# Mutating a minibinder against a *Kitasatospora phosalacinea* recombinase

The target was a resolvase/invertase-type recombinase catalytic domain-containing protein from *Kitasatospora phosalacinea*.

Target sequence: MTDDFQPATGKTPPPAARAAVAYLDADLDVTSADLALRWCRLRASAEGWTLTRVITDPDPVHTADAEREGWREVVRLAASGALAGVITVNRSTLARCATDWDRVVAELAAHGTRLTTVRAHDLPVPAPGSL

Starting binder: MSFRDALRAFLELFFARVAREGGSGGRSFEAYRREFARSFRNFLRLFQNADDEDFFRRRRRRR

Co-folded model of the target and the binder:
Amino acid sequence: MTDDFQPATGKTPPPAARAAVAYLDADLDVTSADLALRWCRLRASAEGWTLTRVITDPDPVHTADAEREGWREVVRLAASGALAGVITVNRSTLARCATDWDRVVAELAAHGTRLTTVRAHDLPVPAPGSL
Amino acid sequence: MSFRDALRAFLELFFARVAREGGSGGRSFEAYRREFARSFRNFLRLFQNADDEDFFRRRRRRR
């Protein structure tokens, strides 16, 4: 599509150069999942990222690495150079302790991908009808 | 973000979905009450597990 939104330049805007994914627990109820996604979108906006995918695993902190199909996809995307960031709501989604969290952070950082959380006290309140 | 603002957003999302489902033929009151209780418990868990020292303090041996 040739739609331009910056008349001064007349160019198609660049694609989402700073792509990010949200990683969520698949076992959340629909309302909590919707809220979690809204929080992830707010964090992505604060980081200057475009949230391009939502990837889930059931109860990932208690699931063996080989069975975390969603997380393996996140790592694959990061390894391909496709991701600037990964956002999850809480460290407890991915880690039982600080050491485990640090290992996951380092795994993604090795691919140039930053792992962060929504940090509820740092995010603006989602408004009805906003992205 | 304050708890009040997060709670407002949660309530708005929950009841917007109920309205889309319900019309005149929605679920029983008891079914909605059970669903709300479960959803609210998950909301509290998400909100209270902040990305800071509180996460690891609550995981201490006694808790």
């Amino acid at each position: 599509m040739t739609d331009d939104f910056q008349p001064a330049t007349g160019k198609t805007p660049p694609p989402a150069a700073r792509a990010a994914v949200a990683y969520l627990d698949a076992d959340l109820d629909v309302t909590s999942a919707d809220l979690a996604l809204r929080w992830c979108r707010l964090r992505a906006s604060a980081e200057g990222w475009t949230l391009t995918r939502v990837i889930t695993d059931p109860d990932p902190v208690h699931t063996a690495d080989a069975e975390r199909e969603g997380w393996r996809e996140v790592v694959r995307l990061a390894a391909s150079g496709a991701l600037a960031g990964v956002i999850t709501v809480n460290r407890s989604t991915l880690a039982r302790c600080a050491t485990d969290w640090d290992r996951v952070v380092a795994e993604l950082a090795a691919h140039g991908t930053r792992l962060t959380t929504v940090r509820a006290h740092d995010l603006p309140v989602p408004a009805p009808g906003s992205l | 973000m304050s708890f009040r603002d997060a709670l407002r957003a949660f309530l708005e999302l929950f009841f917007a979905r109920v309205a889309r489902e319900g019309g005149s033929g929605g679920r029983s009151f008891e079914a909605y009450r059970r669903e709300f209780a479960r959803s609210f418990r998950n909301f509290l868990r998400l909100f209270q597990n902040a990305d800071d020292e509180d996460f690891f303090r609550r995981r201490r041996r006694r808790r």

Every binding outcome here was computed from a predicted structure, and nothing was measured.

## 1. R59→E

The first mutant, R59→E in the binder's third helix, was predicted to bind about as well as the starting design. Arginine had no stable partner, whereas glutamate lay against target C97, and binder F55 picked up target R96. New contacts, then, did not guarantee a gain. The starting design remained the template, the best design so far and the basis for the next mutant.

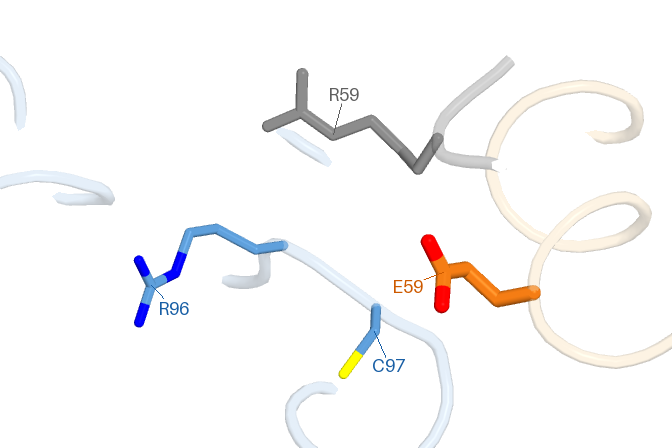
R59→E near target R96 and C97, with the old binder laid onto the new pose, the old side chain gray, the new one orange and target residues blue. Dashes in these pictures mark polar contacts in a single prediction; the discussion ignores those that don't recur across predictions.

## 2. F14→S

In the first helix, F14→S was predicted to destabilize the complex. Phenylalanine had rested on target T31, and the small, polar serine kept no lasting contact. The binder shifted, its R17 leaving target V30 and its S39 losing hydrogen bonds to target D29 and S32. The ring probably helped seat this whole region, and it was retained.

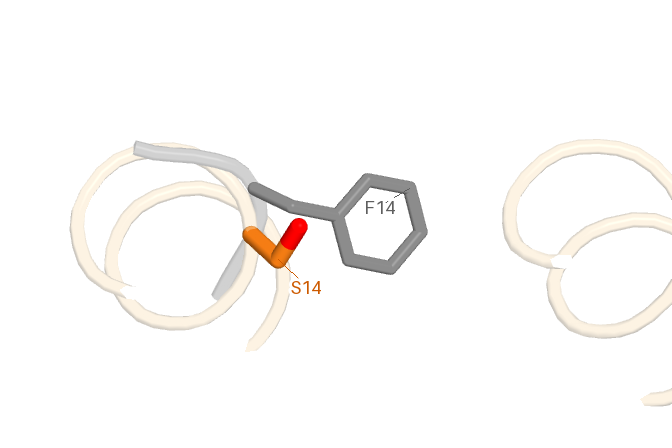
F14→S, with the old binder laid onto the new pose and no target residue near enough to draw.

## 3. M1→V

At the binder's N-terminus, M1→V was computed to be neutral. Methionine had leaned on target W39 and made a backbone hydrogen bond with target L123. Valine instead packed against L123 and bonded to the backbone of target A120. One arrangement apparently substituted for the other, and the template stayed as it was.

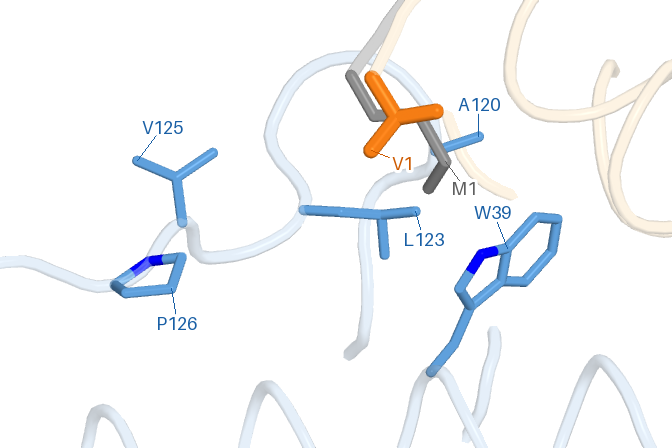
M1→V among target W39, A120, L123, V125 and P126.

## 4. S39→N

The calculation strongly disfavored S39→N, in the second helix. Serine had hydrogen-bonded to target D29 and, through its backbone, to target S32. With asparagine, the binder could not be placed reliably. Asparagine can form hydrogen bonds too, so the likely difficulty was fitting a longer side chain into a closely matched polar site. Serine stayed.

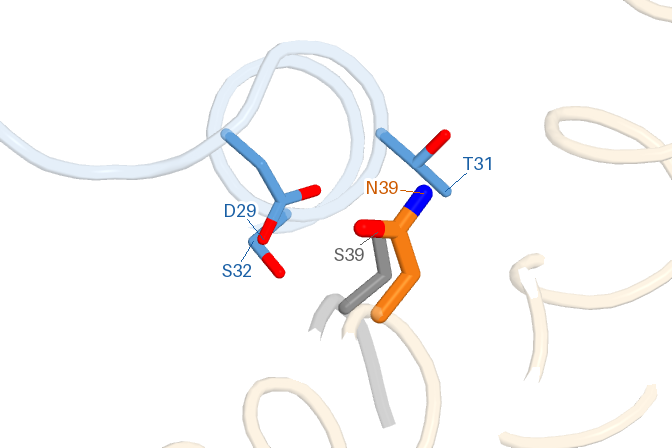
S39→N beside target D29, T31 and S32.

## 5. M1→V and F55→Y

Pairing M1→V with F55→Y left predicted binding essentially unchanged. This time valine kept the contact with target W39, though without the backbone bond to target L123. In the third helix, phenylalanine had sat against target S92, while tyrosine only grazed target R96. Neither mutation was carried forward.

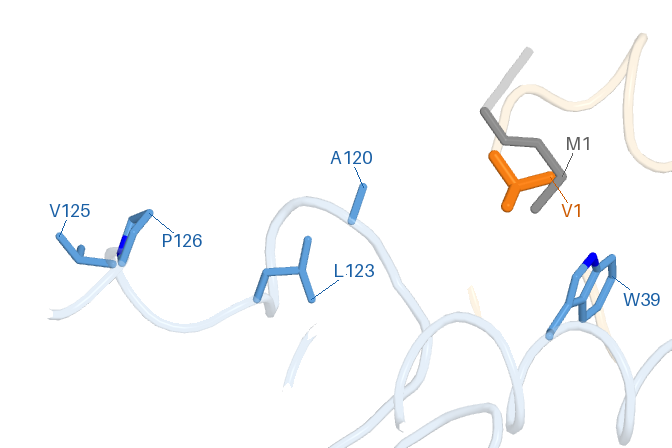
M1→V in the double mutant, with target W39, A120, L123, V125 and P126.

## 6. L13→K

L13→K, in the first helix, was predicted to impair binding severely. Leucine had nestled against target D34, L35 and R38, and the lysine mutant had no dependable binding mode. A plausible reading is that this site needed a nonpolar side chain, and that a positive charge was poorly accommodated beside the target's leucine and arginine. The template kept L13.

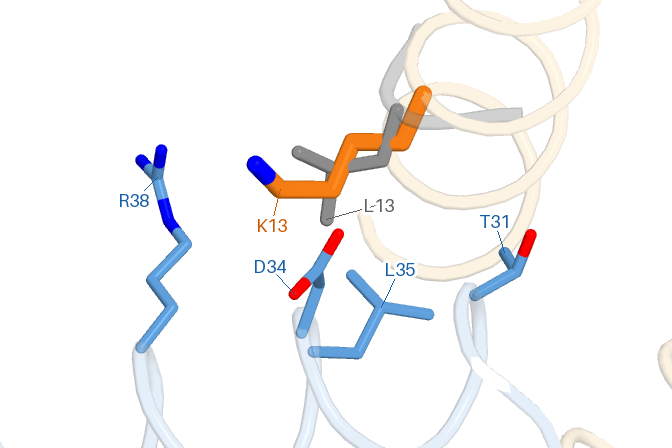
L13→K facing target T31, D34, L35 and R38.

## 7. F10→A

One helical turn away, F10→A was computed to be unfavorable. The ring had pressed on target T31, whereas alanine only brushed T31 and L35. Binder F14 also lost its hold on target T31, and binder S39 its backbone bond to target S32, although binder M1 gained target P126. Bulk at position 10 seemed to support the neighboring contacts, and the mutant was set aside.

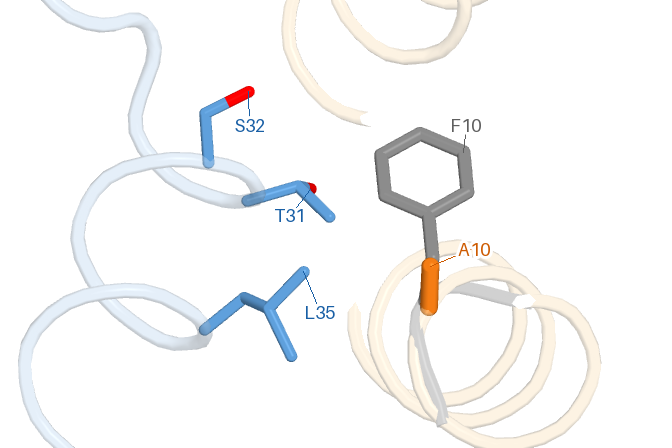
F10→A next to target T31, S32 and L35.

## 8. F55→W

The calculation neither favored nor disfavored F55→W. Phenylalanine had packed against target S92, which the larger tryptophan merely skimmed. Together with the earlier tyrosine mutant, this suggested that the choice of aromatic ring mattered little at this third-helix position. The template was unchanged.

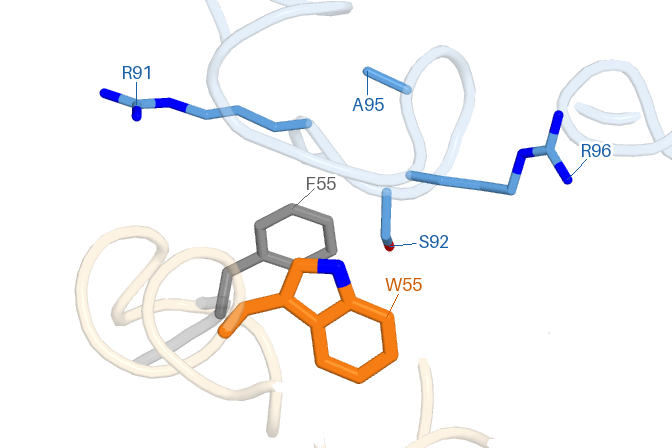
F55→W near target R91, S92, A95 and R96.

## 9. A9→Q and R45→F

Together, A9→Q and R45→F were predicted to improve binding. In the first helix, alanine had scarcely reached target L35, while glutamine lay against it and hydrogen-bonded to target W39. In the second helix, position 45 exchanged faint contacts with target L28 and N90 for faint ones with N90 and S92. Elsewhere, binder M1 gained packing with target L123, and binder D51 with target H121.

Glutamine's reach and polar tip offer a tempting explanation, but neither mutation was tried alone, so the credit belonged to the pair. This mutant became the template.

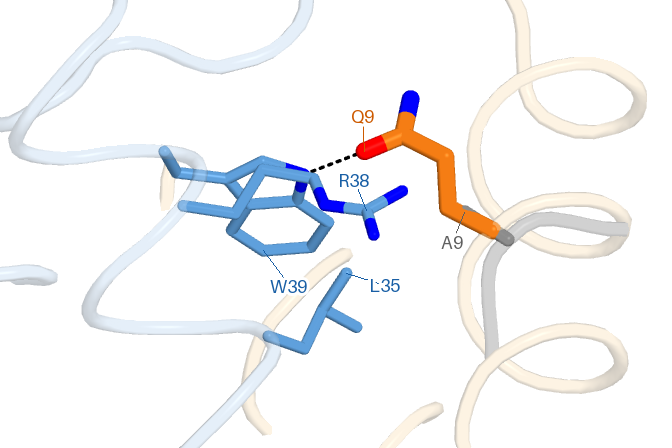
A9→Q alongside target L35, R38 and W39.

## 10. F10→W

On that new template, F10→W was predicted to stabilize the complex. Curiously, tryptophan made only light contact with target T31, S32 and L35, where phenylalanine had packed against T31. Binder N42 gained contact with target L28 and binder F45 a backbone hydrogen bond to target N90, while binder D51 let go of target H121.

The local contacts did not explain the gain. Given the alanine result, a large ring here may have helped position the rest of the binder. W10 joined Q9 and F45 in the template.

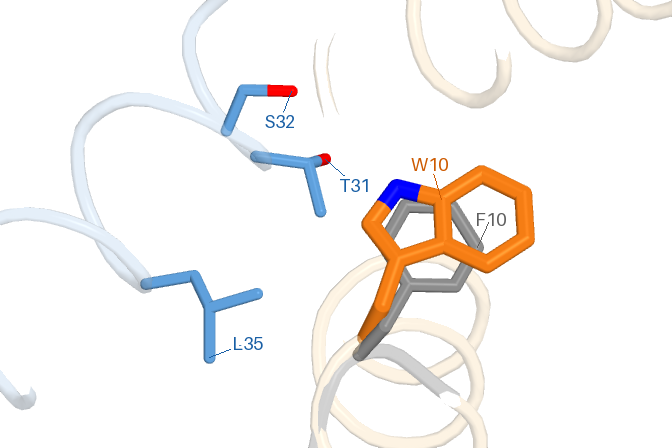
F10→W beside target T31, S32 and L35.

## 11. N49→G

N49→G, at the start of the third helix, made no appreciable difference to predicted binding. Asparagine had rested on target H121, and glycine hardly touched target N90. Elsewhere, binder E12 bonded to the backbone of target G129, binder D52 formed a salt bridge with target R91, and binder F56 met target R96. These gains may have offset the loss, and N49 stayed.

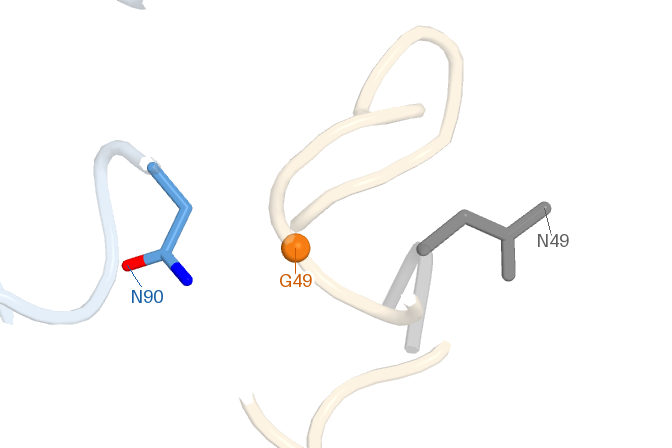
N49→G near target N90, with the old binder laid onto the new pose.

## 12. W10→Q and L13→E

The combination of W10→Q and L13→E was computed to be highly unfavorable. It removed both the ring near target T31, S32 and L35 and the leucine against target D34, L35 and R38, and no trustworthy placement emerged. The two effects could not be separated, but the result agreed with the earlier signs that this face of the first helix needed nonpolar bulk. Both mutations were dropped.

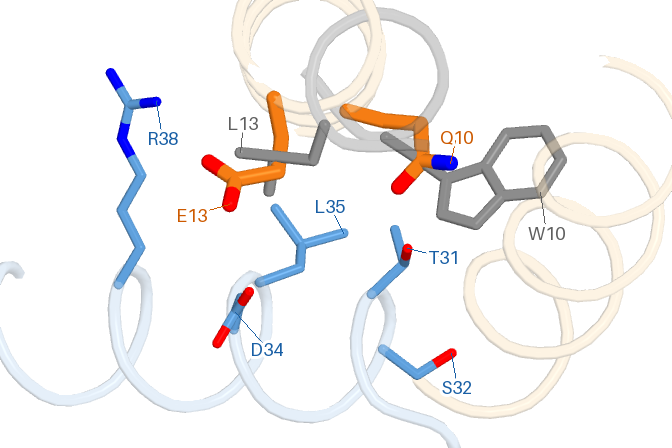
W10→Q and L13→E opposite target T31, S32, D34, L35 and R38.

## 13. Q48→N

The calculation was indifferent to Q48→N, in the loop between the second and third helices. Neither amide engaged the target in a lasting way, so shortening the side chain presumably had little to disturb. The template kept glutamine.

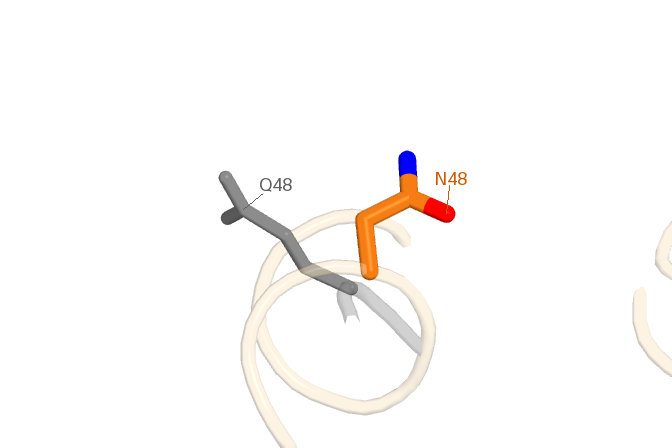
Q48→N, with no target residue close enough to draw.

## 14. S24→A

Predicted stability of the complex held level with S24→A, in the first helix. Serine had no persistent target contact, and neither did alanine. The hydroxyl appeared to contribute nothing to the interface, and the mutation was not adopted.

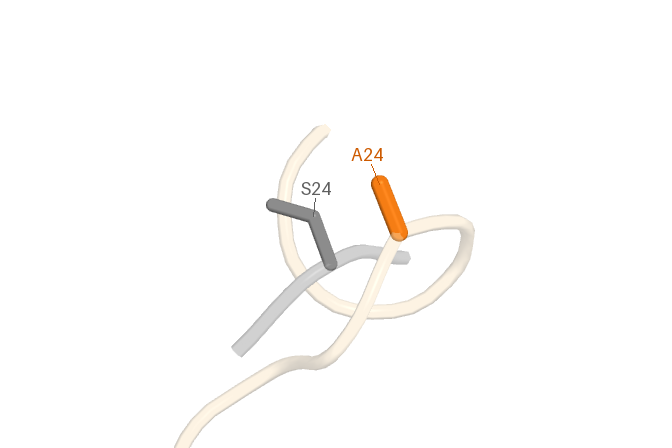
S24→A, with no target residue within drawing range.

## 15. E12→T

E12→T was computed to be neither favorable nor unfavorable. Although next in sequence to binder L13, neither glutamate nor threonine held on to the target. The negative charge seemed dispensable, but removing it brought no benefit, so E12 remained.

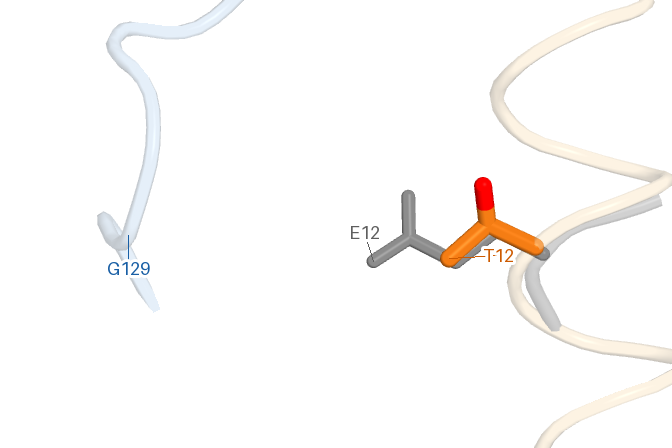
E12→T near target G129.

## 16. A6→E

A6→E, early in the first helix, was predicted to destabilize the complex greatly. Like alanine, glutamate packed against target W39, and it added a salt bridge with target R119, while binder W10 gained packing with target T31. However, binder M1 lost both its contact with target W39 and its backbone hydrogen bonds to target A120 and H121.

The longer, charged side chain probably displaced the N-terminus, at a cost the salt bridge could not repay. Alanine was retained.

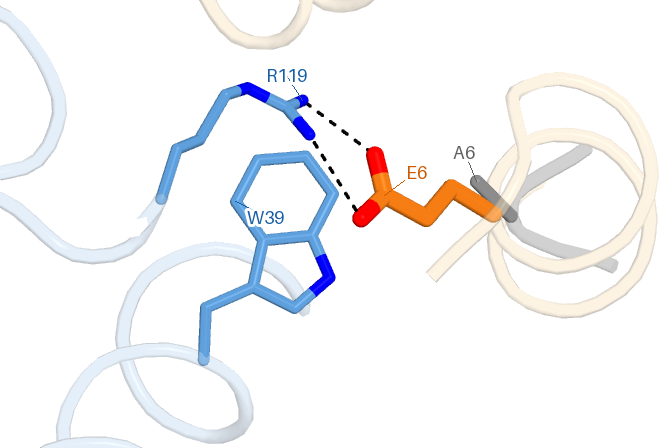
A6→E with target W39 and R119.

## 17. N49→G and D51→R

Combining N49→G with D51→R left computed binding about where it was. Position 49 again traded target H121 for a glancing contact with N90, and position 51 moved its light touch from target R91 to H121. Binder A50 gained a backbone bond with target A120, and binder W10 and F56 settled against target T31 and A95, respectively. Meanwhile, binder N42 lost target L28, and binder F45 its bond to target N90. The exchanges apparently balanced, and the template stood.

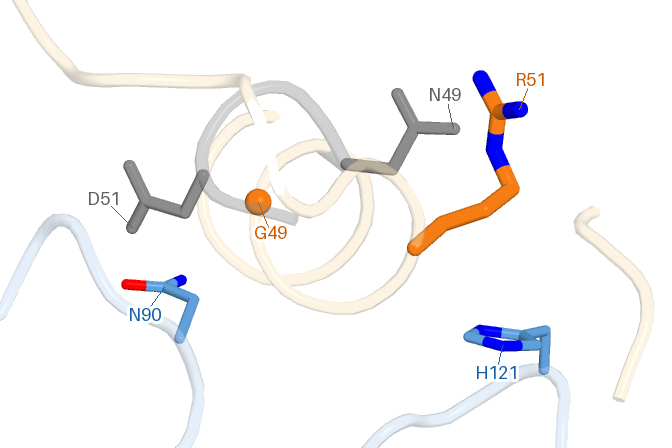
N49→G and D51→R near target N90 and H121, with the old binder laid onto the new pose.

## 18. E12→L

E12→L was predicted neither to improve nor to impair binding. Leucine, like glutamate, found no steady partner, although binder R17 gained a hydrogen bond to target T31. Charged, polar and nonpolar side chains had all fared alike here, suggesting a peripheral position. The mutation was not kept.

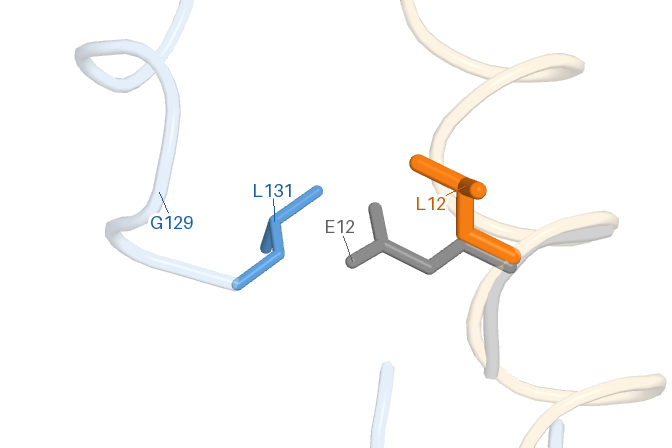
E12→L near target G129 and L131.

## What the predictions favored

The best design overall was mutant 10, carrying A9→Q, F10→W and R45→F. It was predicted to bind far better than the starting design.

Final binder: MSFRDALRQWLELFFARVAREGGSGGRSFEAYRREFARSFRNFLFLFQNADDEDFFRRRRRRR

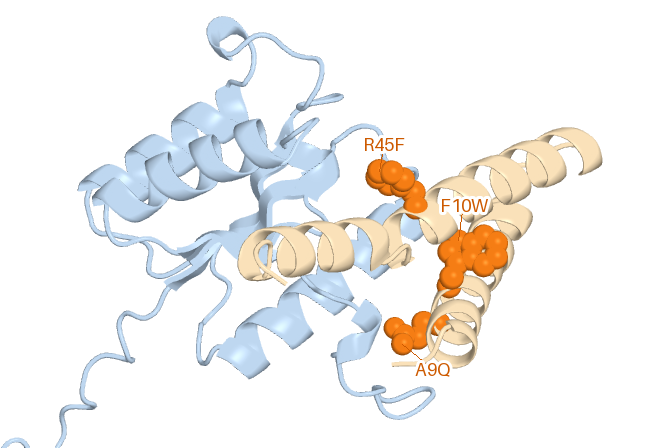
The whole final complex, with the target pale blue, the binder pale orange and the side chains that differ from the start as orange spheres.

Along the binder's first helix, the predictions favored nonpolar bulk facing the target helix around T31 and L35: a large aromatic at 10, with tryptophan the best of those tried, leucine at 13 and phenylalanine at 14. Near target W39, they preferred a small alanine to glutamate at binder position 6, probably leaving room for the N-terminus to bond with the backbone of target A120, H121 and L123. Binder Q9, reaching target L35 and W39, was favored together with binder F45, near target N90 and S92.

In the second helix, they favored a compact serine at 39, hydrogen-bonded to target D29. Binder N42 shared that partner, binder F43 and F47 lay against target W39, and binder L46 contacted target L28, S32, A36 and V89, though none of these was tested by mutation.

The changes to avoid, by these calculations, were shrinking the rings at binder positions 10 and 14, placing a charge at 13, enlarging 39 and crowding 6, even for a salt bridge. The mutations tried at 1, 12, 24, 48 and throughout the third helix made little difference. Added contacts at the edges did little for predicted binding, which depended most on the fit along the target from D29 to W39.